# Side-chain swaps in a minibinder against a VapC family toxin

The target is a type II toxin-antitoxin system VapC family toxin from Verrucomicrobiota.

Target sequence: MPMILLDTCTLLWLAMEPQKLSAHASTTLDQASIVWISAISAFEIAQKHAKGKLLLPLSPREWIETAMASHQLRLLPLDLESAVAAAALPNHHADPFDRLLIATAMHHQLTLVTPDPHIHAYPNLSTTW

Starting binder: MKSTRREIRRFLFQLYFFARSGKNGVYSKETAEYFAERLAKLKKNNPDLYREIMRLLRRLLSR

Backbone model:
Amino acid sequence: MPMILLDTCTLLWLAMEPQKLSAHASTTLDQASIVWISAISAFEIAQKHAKGKLLLPLSPREWIETAMASHQLRLLPLDLESAVAAAALPNHHADPFDRLLIATAMHHQLTLVTPDPHIHAYPNLSTTW
Amino acid sequence: MKSTRREIRRFLFQLYFFARSGKNGVYSKETAEYFAERLAKLKKNNPDLYREIMRLLRRLLSR
């Protein structure tokens, strides 16, 4: 049973647009021993909501807490090693949120569930979709 | 459709977010159609489960 980390897009789709999940991602979510989300995804969601770039049916805090309880997700805090390592990643992908998620998955030996082919291209990163 | 207990719980809470959104543009037309179609199939194929899910949803929405 793998331990997995959701990227922010997968978290949003799981909670609100499940038709966008691949069949394999859905199966992986159901079979995983632990499904992690990162505090970085919580920040990204709250920031986009505050900027009017993401509409939610609840406040960001309520939305995140409800999604975690409803889908049995655990929150992984951002640790020092992951934060520093994100800056040292190859410059294949510029999005700082994605870089922090990639570094987190590498450091904690998690499989990152993501539809983004640019993330799948990183060496030494376990990914699925 | 033979859904596991986890899949049923997951769908219930996806419906809850959808229902809480109201008509404020949170959900695209395509996603709203997805939920409508999935509910119609559930009602046709497993009416007892449909009724239970709708009962639970109404309780969640009432607080």

Every structure and binding outcome here comes from computation, not experiment.

## F17Y and R20N

The first design swaps F17Y and R20N into the starting binder, our baseline, and is predicted to bind far worse. On binder helix 1, F17 nestles among target A15, P57, L58, W63, T66 and A67, while R20 only grazes P57 and L58. The variant cannot be placed reliably. A hydroxyl may be unwelcome in this largely hydrophobic pocket, though either swap could be responsible.

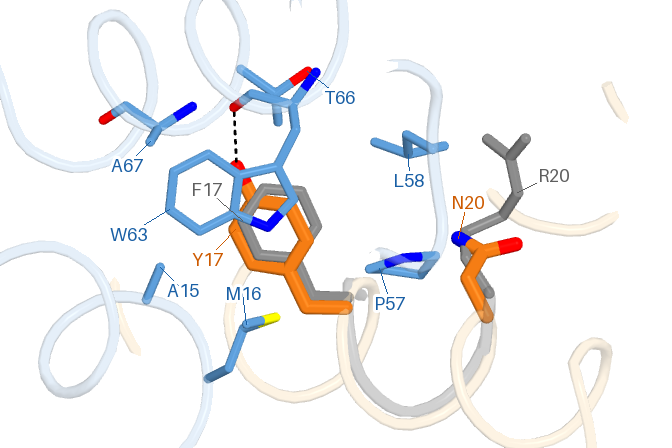
F17Y and R20N near target P57, L58 and W63, with old side chains gray, new ones orange and target residues blue. Throughout, dashed lines are the polar contacts of just the one model drawn; only those that persist from model to model count as bonds in the text.

## Q14D and T31N

With Q14D and T31N, computed binding goes down sharply. In the baseline, binder Q14 hydrogen-bonds to the target's L14 backbone and rests against P18, and T31 on helix 2 hydrogen-bonds to target E17 and Q19. No dependable bound structure emerges, suggesting that polarity alone cannot replace the reach and geometry of at least one original residue.

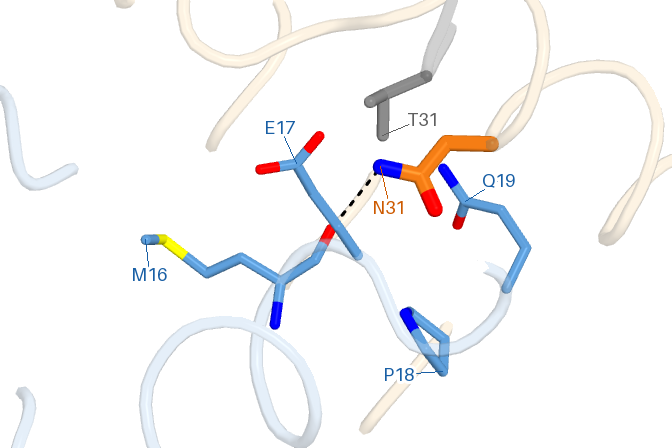
T31N beside target E17, P18 and Q19.

## S21A and F35Y

Pairing S21A with F35Y is predicted to be advantageous. Binder position 21 only brushes target P57 with either residue. On helix 2, F35 leans on target P18, whereas Y35 hydrogen-bonds to the target's M16 backbone. Binder R20 also settles against target L58. The new hydroxyl is a plausible source of the gain, although the swaps are not tested apart. Both enter the baseline.

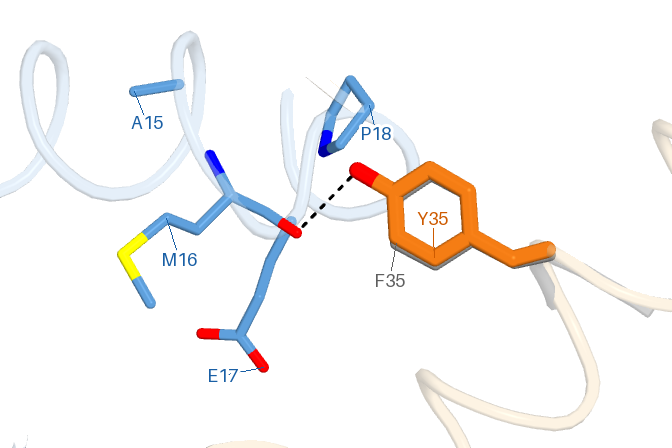
F35Y beside target M16, E17 and P18.

## R10H and Y27F

The design carrying R10H and Y27F is predicted to bind much worse. Binder R10, on helix 1, forms a salt bridge with target D30 and lies against L14 and H71. The shorter, mostly neutral histidine retains only H71, and binder R6 loses its hydrogen bond to the D30 backbone. In the binder's loop, F27 keeps target M16 and adds E17, so the losses around D30 seem the likelier cause. The baseline stays.

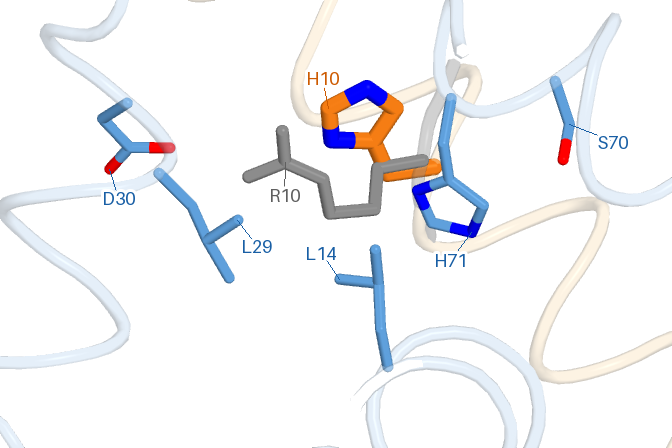
R10H near target L14, D30 and H71.

## Y16R, Y35P and R38E

Together, Y16R, Y35P and R38E are predicted to be severely damaging, and no reliable complex results. In the baseline, binder Y16 touches target T66, Y35 bonds to the target's M16 backbone, and R38 skims target P18. Proline removes the Y35 hydroxyl and may distort helix 2, but the charge changes could also contribute.

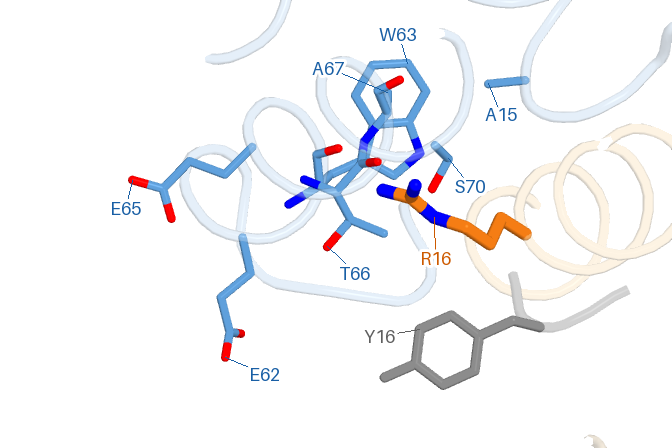
Y16R, with the variant overlaid on the baseline pose, near target E62, E65 and T66.

## R9K, R20Q and Y27W

Computed binding falls steeply with R9K, R20Q and Y27W. Beforehand, binder R9 on helix 1 hydrogen-bonds to the target's A69 backbone, R20 meets target L58, and Y27 meets target M16. Shorter replacements for arginine or a bulkier loop ring could upset the fit, but the variant's placement is too uncertain to tell.

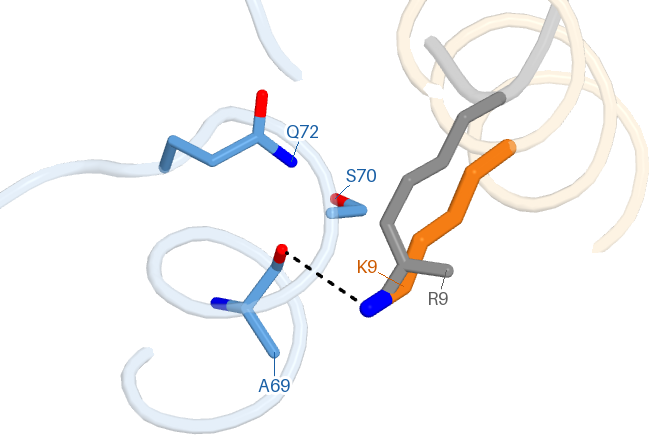
R9K near target A69, S70 and Q72.

## R10N, F17Y and R20Q

This design combines R10N, F17Y and R20Q and is predicted to bind far worse. It has no trustworthy bound structure. Neutral asparagine cannot reproduce binder R10's salt bridge with target D30, and tyrosine again brings a hydroxyl to the position facing the hydrophobic pocket. Either could hurt, as could disturbing R20's contact with target L58.

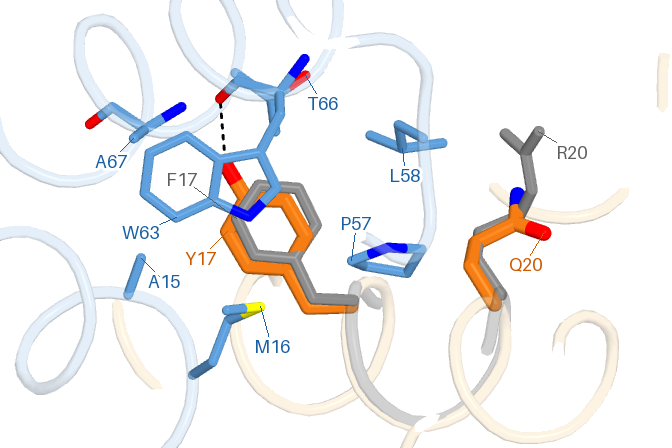
F17Y and R20Q near target P57, L58 and W63.

## R6A, R9Y and R20K

With R6A, R9Y and R20K, all on helix 1, computed binding goes down. Binder A6 loses the hydrogen bond to the target's D30 backbone, and Y9 trades the bond to target A69 for packing against S70. K20 still reaches target L58, but binder R10 and F17 lose touch with target L14 and A67, respectively. The new packing apparently cannot offset these losses, and the baseline is kept.

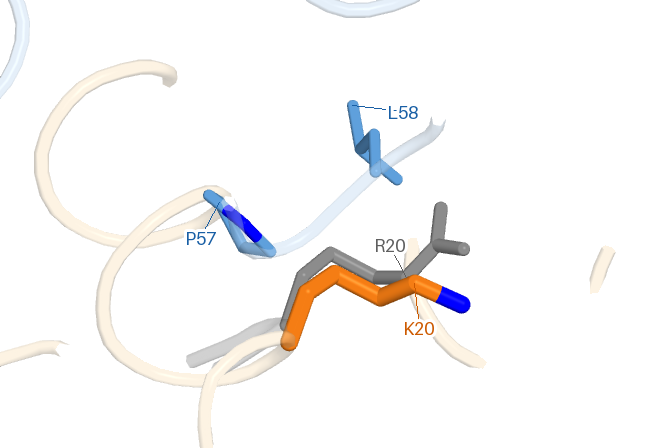
R20K beside target P57 and L58.

## R10K, F13W and F17Y

The swaps R10K, F13W and F17Y are predicted to be strongly damaging. Binder K10 keeps the salt bridge with target D30 but loses L14, and binder R6 loses its backbone bond. W13 touches target T66 and S70, as F13 does. Y17 stays in the pocket and even hydrogen-bonds to the backbone of target W63 and A67. The contacts only partly explain so large a drop: new hydrogen bonds need not mean a better design.

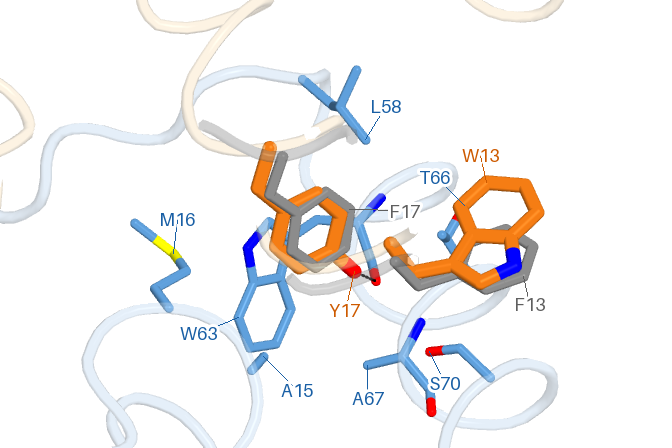
F17Y and F13W near target W63, T66, A67 and S70.

## Y16W and V26S

Introducing Y16W and V26S sends computed binding far down. The binder's loop residue V26 sits against target L55 and L56, whereas small, polar serine makes no lasting contact. Binder position 16 shifts from target T66 to L58. Among other rearrangements, binder R6 loses its bond to target D30 and R10 leaves target L14. Losing the loop's hydrophobic contact probably contributes.

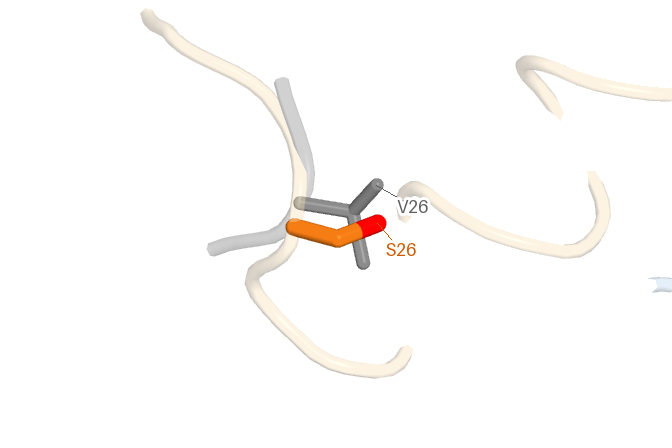
V26S, with the old binder overlaid on the new pose and no target residue near enough to draw.

## F13G, V26I and E33R

A design with F13G, V26I and E33R is predicted to bind better. The larger I26 keeps target L55 and L56 and extends to P57. G13 gives up most of the old ring's contact with target T66 and S70, while binder R9 now lies against S70 and F17 adds target M16. R33, on helix 2, has no steady target contact. Fuller loop packing or a resettled helix 1 may explain the gain. All three swaps join the baseline.

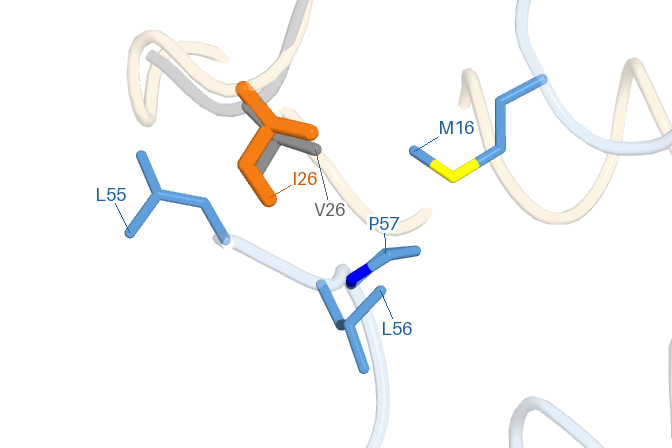
V26I beside target L55, L56 and P57.

## E7Q, F17M and A19G

The combination of E7Q, F17M and A19G is predicted to be tolerated, with little net change. Binder M17 retains target P57, L58, W63 and T66 but loses A15, M16 and A67. Binder Q7 gains a hydrogen bond to target D30, and R6 gains one to the target's A32 backbone. Binder position 19 stays out of contact. Flexible, hydrophobic methionine seems an adequate pocket filler, but the swaps are not carried forward.

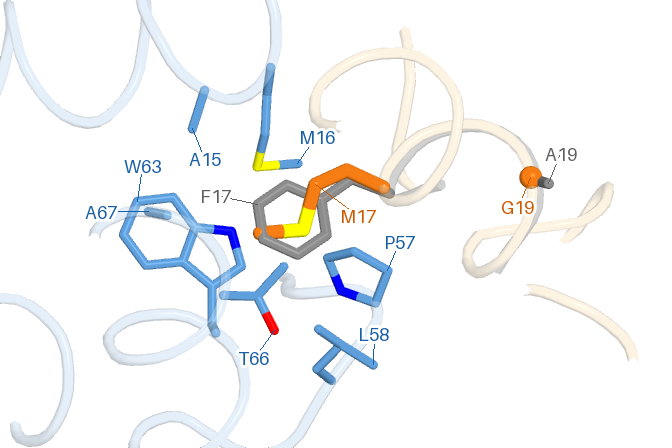
F17M and A19G, with target P57, L58, W63 and T66.

## R6K and F17M

Computed binding holds about level with R6K and F17M, leaving the baseline in place. Binder K6 preserves the bond to the target's D30 backbone and also reaches that of L29. M17 again covers less of the pocket than phenylalanine. Both swaps may be neutral, or their effects may cancel.

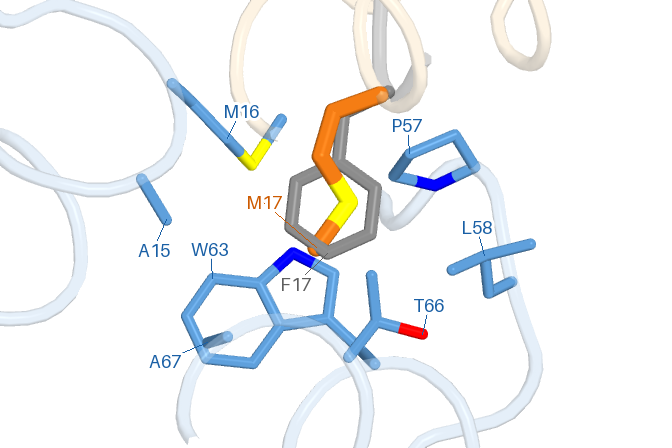
F17M among target A15, L58, W63 and T66.

## R6K and Y34F

R6K with Y34F is predicted to bind about as well as the baseline, which is retained. Binder K6 keeps the backbone bond to target D30. On helix 2, F34 rests against target P18 and Q19 just as tyrosine does, suggesting that the hydroxyl matters little here. Binder R10 adds a bond to the target's H71 backbone without evident benefit.

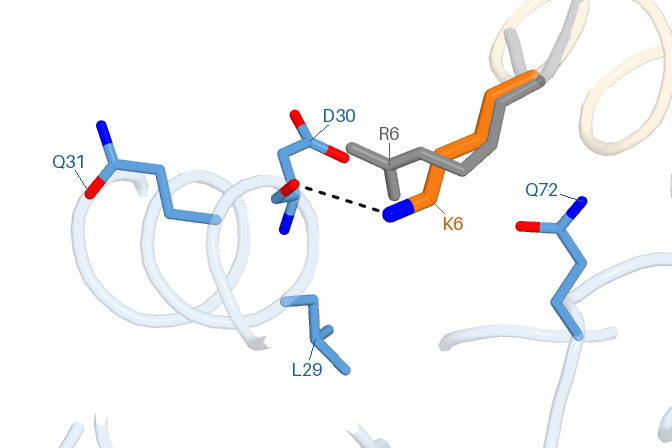
R6K near target L29, D30 and Q72.

## R9W, Q14F and Y16W

Swapping in R9W, Q14F and Y16W is predicted to be highly damaging. In the baseline, binder R9 and Y16 touch target S70 and T66, while Q14 fits against target P18 and H71 and bonds to the L14 backbone. Phenylalanine's side chain cannot make that bond, and the added bulk may crowd the interface. No convincing pose is available to confirm this.

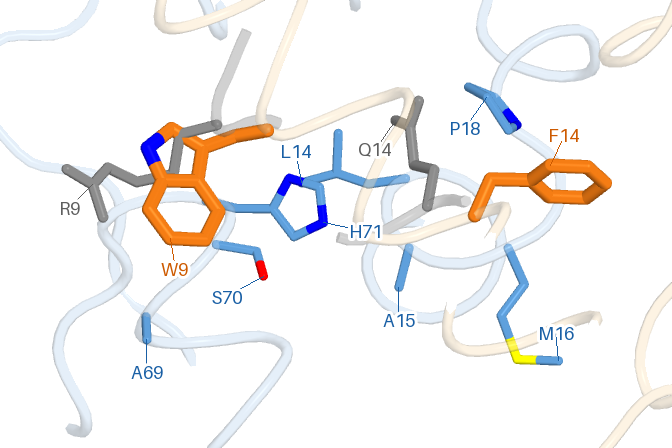
Q14F and R9W, with the variant overlaid on the baseline pose, near target L14, P18, S70 and H71.

## R6K, E7Q and F17M

With R6K, E7Q and F17M, computed binding is essentially unchanged. Binder K6 bonds to the backbone of target L29 and D30, while Q7 only grazes D30. M17 occupies the pocket without reaching target A15 or M16, and binder Y16 adds target L58. Lysine and methionine again appear to preserve the original roles, and the baseline stands.

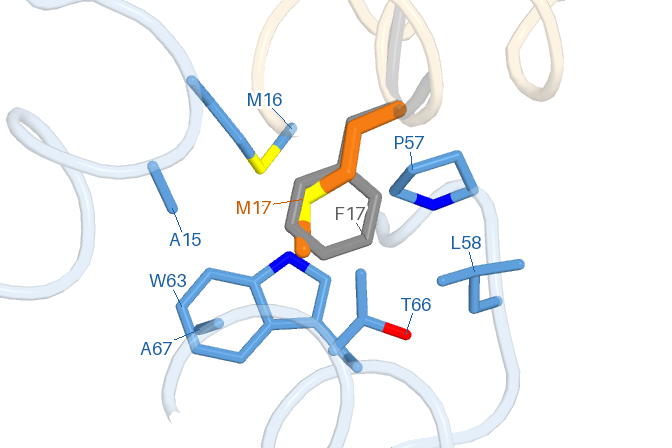
F17M among target P57, L58, W63, T66 and A67.

## The resulting binder

The best design carries F13G, S21A, V26I, E33R and F35Y. It has a confidently modelled interface and is predicted to bind far better than the start.

Final binder: MKSTRREIRRFLGQLYFFARAGKNGIYSKETARYYAERLAKLKKNNPDLYREIMRLLRRLLSR

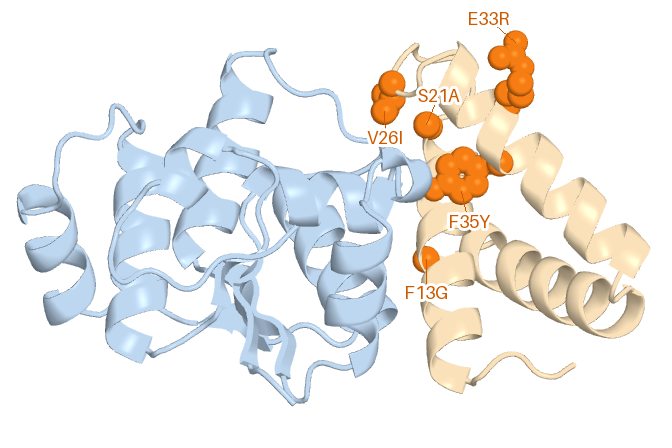
The whole final complex, with the target pale blue, the binder pale orange and side chains that differ from the start as orange spheres.

## What this target wants from a binder

The predictions favor hydrophobic packing flanked by specific polar contacts. At binder position 17, phenylalanine or methionine suits the target pocket around L58 and W63. At position 26, a branched hydrophobic residue suits target L55 to P57, with isoleucine in the best design. Binder Y16, R20, Y27 and an aromatic ring at 34 supply further packing, while position 13 needs no ring.

On the polar side, the favored designs keep binder R10 paired with target D30, and arginine or lysine at 6 to reach that residue's backbone. They also place binder Q14 and Y35 against the target backbone at L14 and M16, and T31 against target E17 and Q19.

The predictions disfavor designs with tyrosine at binder position 17, serine at 26, proline at 35, or the replacements tried at 9, 10, 14, 16, 20, 27 and 31. Because these swaps always come in combinations, each is a warning sign rather than an isolated cause.